Nanobody variants against a HicA family toxin

The target was a type II toxin-antitoxin system HicA family toxin from Actinomycetes.

Target sequence: MVTEEPTRSVVRRLRKAGFARISTDGRHSKWAHPSGVWVAVPESHRMISPGVVRKINQTIQLSKDAMS

Starting nanobody, numbered sequentially along the chain: QVQLQESGGGLVQPGGSLRLSCAASGFTFSKSMMSWVRQAPGEGREWVSFIGSDGSNTYYADSVKGRFTIARDNVKNTLYLLMDSLKSDDTAVYYCAKPDDRSILGYFKYWGQGTQVTVSS

Computed backbone of the complex, before any changes:
Amino acid sequence: MVTEEPTRSVVRRLRKAGFARISTDGRHSKWAHPSGVWVAVPESHRMISPGVVRKINQTIQLSKDAMS
Amino acid sequence: QVQLQESGGGLVQPGGSLRLSCAASGFTFSKSMMSWVRQAPGEGREWVSFIGSDGSNTYYADSVKGRFTIARDNVKNTLYLLMDSLKSDDTAVYYCAKPDDRSILGYFKYWGQGTQVTVSS
């Protein structure tokens, strides 16, 4: 089970995994990876909920799988 | 129903320029991020560029940085790729693509039919 994380940690993880911030609309930003996967991140919050952290980690794994 | 239609491909000499267009309909174009993707025969997809819904944020693959420019016209619902200093390695079918706007993660779901770009001397 993942725990809540600071937004800056989640953003750093996305950047290290090769994602780029492409769009921002109010409370969410959309991050895209060169493999074609993308995820929405609620960057307006200081902390990212465990459910969203899990989805972000899943998307990072999808980007690795898509590169094969 | 989402429709994406690319045009503007063709045969061009190395060092030449082309402008690709992607006509979009069936969704709110101004609310969707967009991408150009290319695929050469026998190779995987390369995601060439991404652009945010209002056009203010862009990303380019290292292979095209400084040579290609992505742009959008949210009044005409059209996505563009301006390609300069073309090389033989740029030969590919070019597609425009968009995500499913109802999702919070995934792949780019909708694709056009593609337009062929051939760079040869």

All structures and binding outcomes here were computed, and none was checked by experiment.

1. The first replacement was Met33→Tyr in the binder's CDR1, where methionine rested against target Ile22, Lys30 and Trp38. With tyrosine in place, predicted binding fell sharply, and the starting design remained the baseline. No reliable pose emerged, perhaps because a rigid ring could not fit where a flexible chain had.

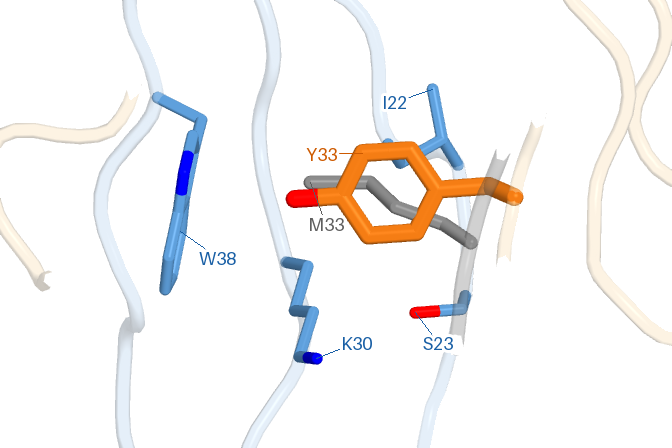
Met33→Tyr near target Ile22, Ser23, Lys30 and Trp38, with the old side chain gray, the new one orange and target residues blue. Dashes in these pictures mark polar contacts in a single prediction; a bond that most other predictions lack is treated as absent in the text.

2. Gly106→Phe changed a CDR3 residue that shared a backbone hydrogen bond with target Trp38. This was a large predicted regression from the baseline. The variant could not be placed with confidence, and such close backbone pairing may leave no room for a ring.

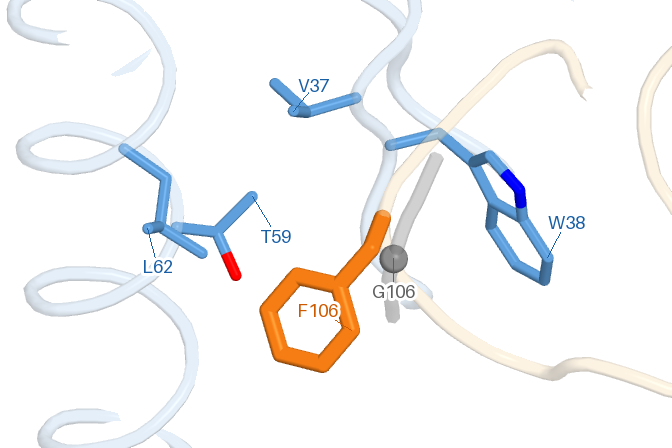
Gly106→Phe near target Val37, Trp38, Thr59 and Leu62.

3. Ser103→Leu + Ile104→Phe altered CDR3, where serine lay against target Trp38 and isoleucine touched target Lys55 while pairing backbones with Ala40. The predicted outcome was a gain of affinity, and this became the baseline. Leu103 only grazed Trp38, while Phe104 kept the backbone bond and packed against Ala40 instead of Lys55. That packing may have helped, but neither replacement was tested alone.

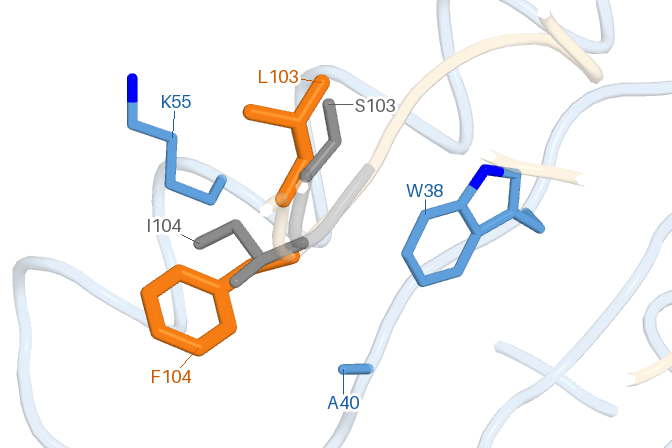
Ser103→Leu + Ile104→Phe near target Trp38, Ala40 and Lys55.

4. Leu105→Gly removed a CDR3 side chain that leaned on target Val39 and Lys55. Honestly, the mutant looked like a big improvement in the prediction, and it became the baseline. Glycine only brushed target Trp38 and Val39, but binder Phe50 gained packing on target Pro34, as did binder Phe108 on target Gly36. A smaller, more flexible residue probably let the surrounding interface settle closer.

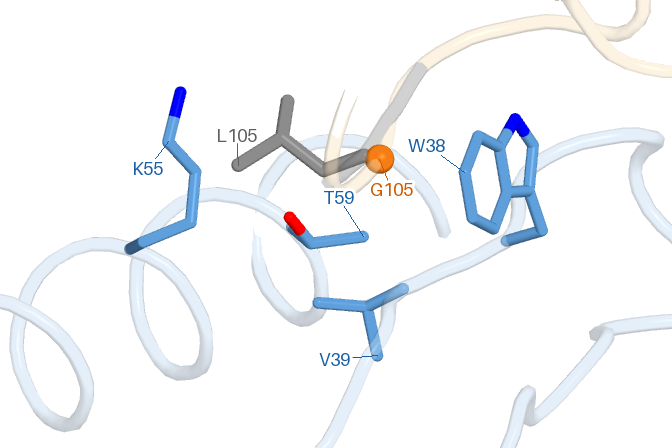
Leu105→Gly near target Trp38, Val39, Lys55 and Thr59.

5. Asp100→Trp enlarged a CDR3 residue that hardly reached target Trp38. With this replacement, binding was expected to be much poorer, so it was dropped. Tryptophan added no packing, binder Phe50 came away from target Pro34, and binder Phe108 lost its backbone bond to target Gly36. The bulk may have distorted the loop.

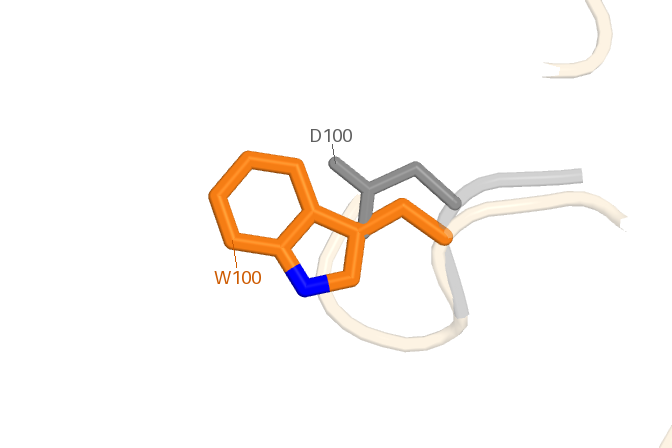
Asp100→Trp, with no target residue close enough to be drawn.

6. Ile51→Phe + Tyr107→Arg changed a CDR2 residue that skimmed target Ile22 and a CDR3 ring resting on target Val37. With both in place, predicted binding fell, and the baseline stayed. Phe51 remained marginal, Arg107 made only glancing contacts around Val37, and binder Phe50 lost its packing on target Pro34. A charge may suit the nonpolar Val37 patch poorly, though either replacement could have been responsible.

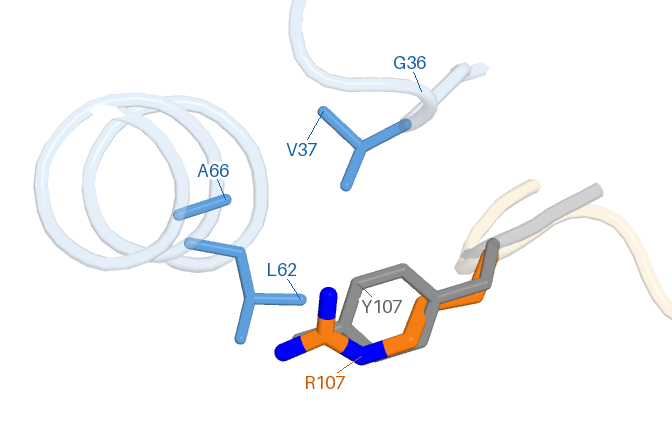
Tyr107→Arg near target Gly36, Val37, Leu62 and Ala66.

7. Next came Lys31→Glu + Phe108→Gln. The CDR1 lysine scarcely touched target Lys30, while the CDR3 phenylalanine packed against target Gly36 and Trp38 and paired backbones with Gly36. The pair was a severe predicted regression from the baseline, with no dependable pose. Losing the ring was a plausible cause, but its effect could not be separated from the charge reversal.

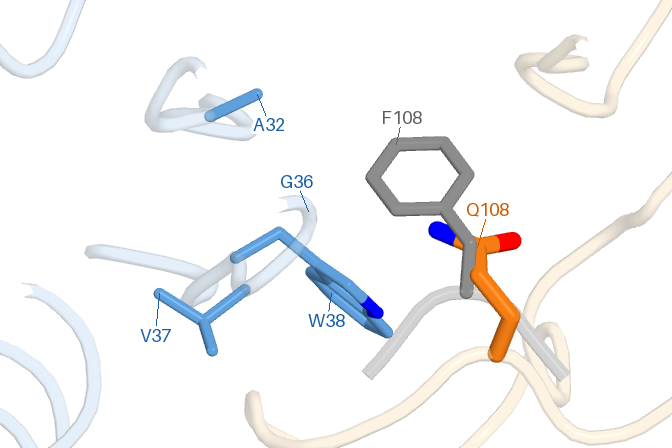
Phe108→Gln near target Ala32, Gly36, Val37 and Trp38.

8. Gly52→Leu added a side chain where CDR2 lightly touched target Ile22 and Ser23. The predicted outcome was a heavy loss of affinity, so glycine stayed. No convincing complex emerged, suggesting that leucine crowded the target strand or disturbed the loop.

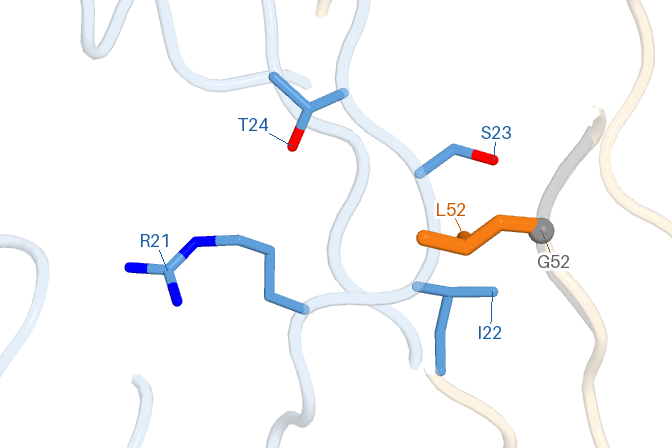
Gly52→Leu, laid onto the earlier design's pose, near target Arg21, Ile22, Ser23 and Thr24.

9. Tyr107→Phe removed the hydroxyl from the CDR3 ring on target Val37. Honestly, the modelled mutant looked like a wash, and tyrosine stayed. Phenylalanine kept Val37 and also packed against target Leu62 and Ala66. The hydroxyl therefore seemed dispensable, and the extra contacts brought no evident benefit.

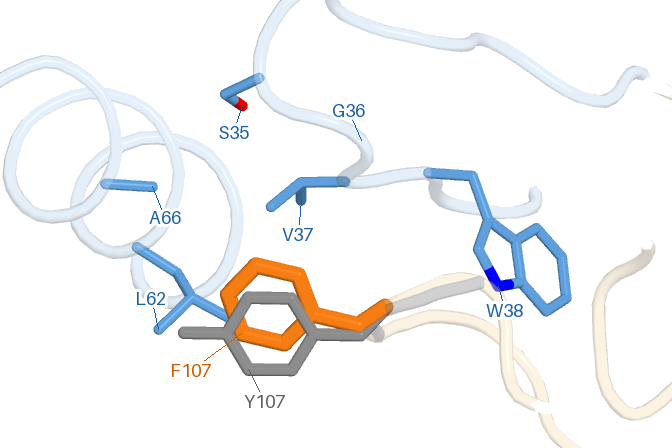
Tyr107→Phe near target Val37, Trp38, Leu62 and Ala66.

10. Phe50→Ala cut back a CDR2 ring spanning target Ile22, Ala32, His33 and Pro34. Binding was expected to be far poorer than the baseline's. Alanine held only Ile22. Binder Trp47 and Tyr59 picked up contacts on that patch, but others were lost, including binder Met33 on target Trp38. The neighbours apparently could not make up for the missing ring.

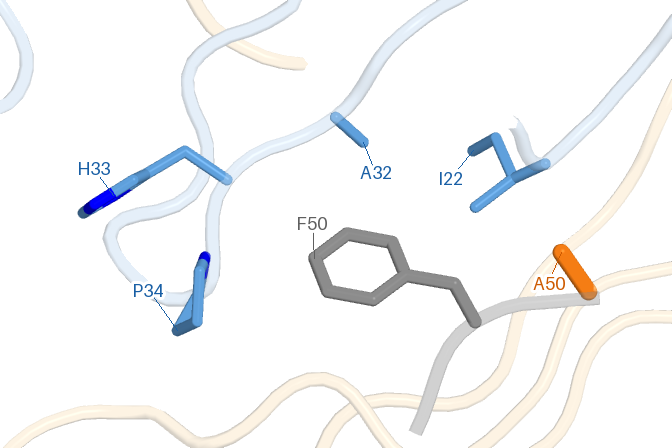
Phe50→Ala near target Ile22, Ala32, His33 and Pro34.

11. Phe108→Tyr added a hydroxyl to the CDR3 ring lying against target Gly36 and Trp38. With it in place, predicted binding dropped steeply, so phenylalanine stayed. The ring still packed against both residues, but the backbone bond to Gly36 disappeared. Accommodating the hydroxyl may have pushed the backbone out of position.

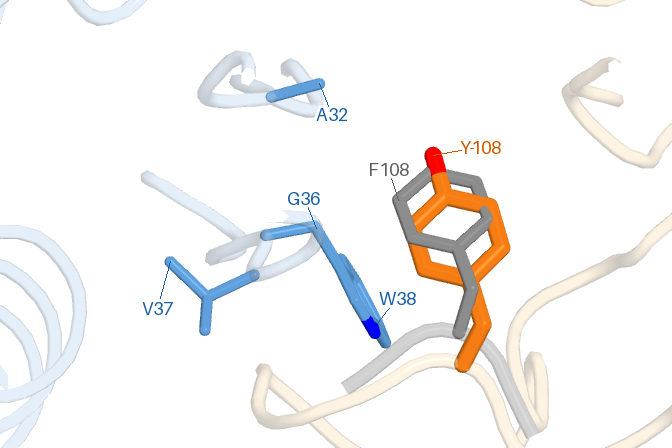
Phe108→Tyr near target Ala32, Gly36, Val37 and Trp38.

12. Ile51→Trp + Ser53→Ile changed CDR2, where isoleucine grazed target Ile22 and serine's backbone hydrogen-bonded to target Ser23. This was a major computed regression from the baseline. Trp51 still hardly touched the target, and Ile53 traded the bond for packing on target Ser23 and Lys30. Binder Phe50 and Phe108 both lost packing, so the combined bulk may have shifted the binder.

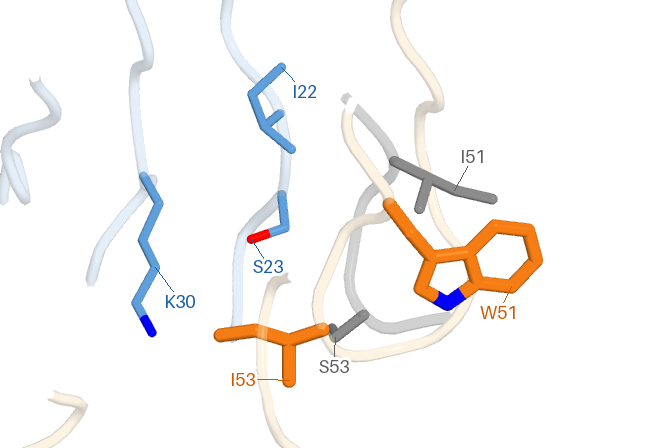
Ile51→Trp + Ser53→Ile near target Ile22, Ser23 and Lys30.

13. Gly52→Ile returned to the CDR2 glycine beside target Ile22 and Ser23. The predicted outcome was a large loss of affinity, and the baseline stood. As with leucine, there was no trustworthy pose, consistent with a position that needed glycine's small size or backbone freedom.

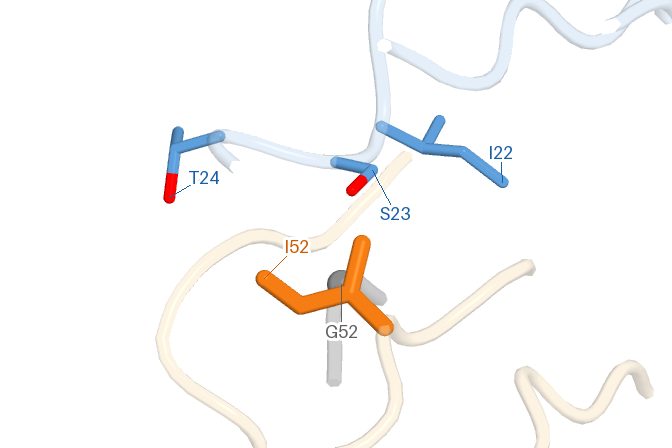
Gly52→Ile near target Ile22, Ser23 and Thr24.

14. Pro99→Tyr replaced a CDR3 proline seated against target Trp38. Frankly, the mutant looked like a long step backward in the prediction, and it was dropped. Its placement was uncertain, but the compact proline had probably both shaped the loop and fitted Trp38 in a way tyrosine could not.

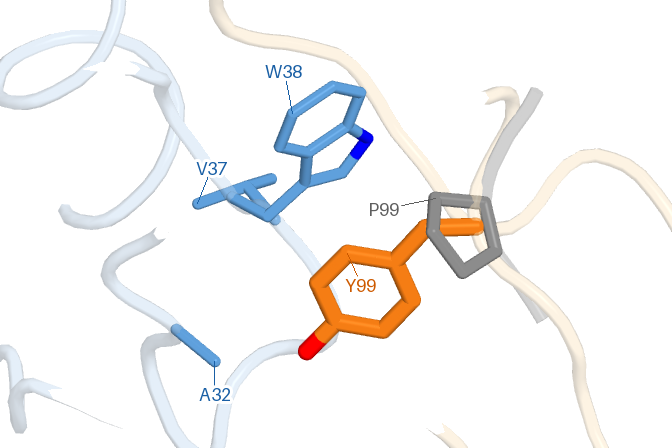
Pro99→Tyr, laid onto the earlier design's pose, near target Ala32, Val37 and Trp38.

15. Ser53→Val altered the CDR2 residue whose backbone bonded to target Ser23. Binding was expected to be comparable, and serine stayed. Valine kept the bond, which needed no serine hydroxyl. A small branched residue thus seemed acceptable, though this did not settle which replacement hurt in trial 12.

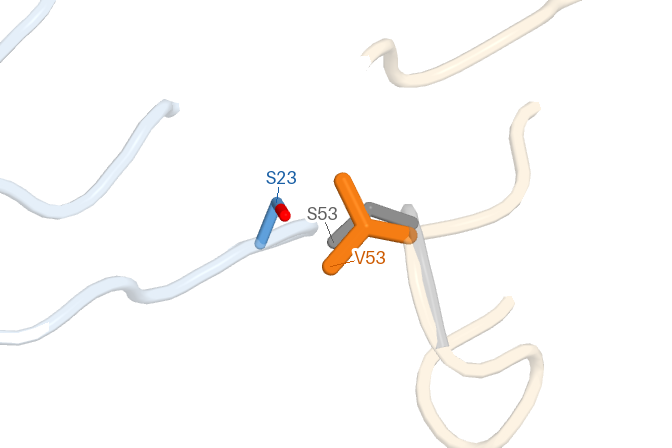
Ser53→Val near target Ser23.

16. Met33→Gly removed the CDR1 side chain touching target Ile22, Lys30 and Trp38. With glycine in place, predicted binding fell far below the baseline's, and no reliable pose emerged. Since tyrosine also fared badly, the site probably needed filling by something of methionine's size and flexibility.

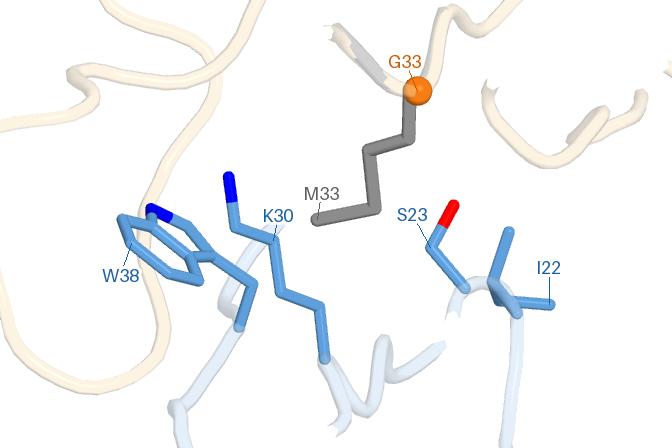
Met33→Gly, laid onto the earlier design's pose, near target Ile22, Ser23, Lys30 and Trp38.

The best design overall carried Ser103→Leu + Ile104→Phe + Leu105→Gly. Its predicted binding was far better than the starting design's, with moderate confidence in the modelled interface.

Final sequence: QVQLQESGGGLVQPGGSLRLSCAASGFTFSKSMMSWVRQAPGEGREWVSFIGSDGSNTYYADSVKGRFTIARDNVKNTLYLLMDSLKSDDTAVYYCAKPDDRLFGGYFKYWGQGTQVTVSS

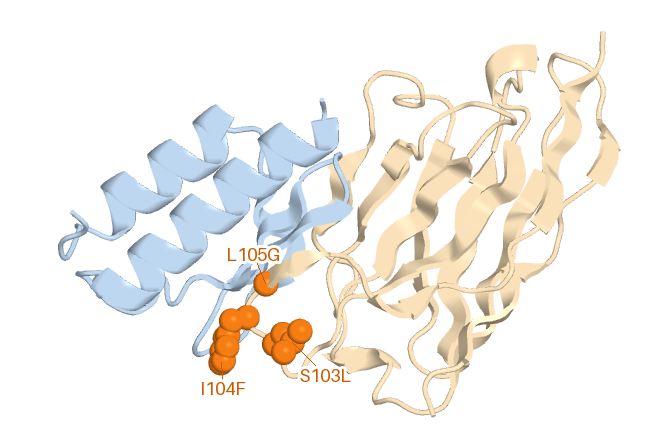
The final complex, with the target pale blue, the binder pale orange and the side chains that differ from the start as orange spheres.

The predictions favored a binder whose CDR3 backbone ran along the target's, with binder Phe104, Gly106 and Phe108 hydrogen-bonded to target Ala40, Trp38 and Gly36, respectively. They also favored closely fitted nonpolar side chains: flexible Met33, compact Pro99 and hydroxyl-free Phe108 around target Trp38, and aromatic Phe50 across target Ile22 and Ala32 to Pro34. Binder Trp47 and Tyr59 also covered Pro34, and binder Asp101 formed a salt bridge with target Lys30, although these three were never varied.

Glycine was preferred over the bulky alternatives tried at binder positions 52, 105 and 106, while 107 accepted tyrosine or phenylalanine and 53 accepted serine or valine. The changes to avoid, by these predictions, were large rings at 33, 99 or 100, stripping the side chain from 33 or 50, and anything that broke the CDR3 backbone pairing.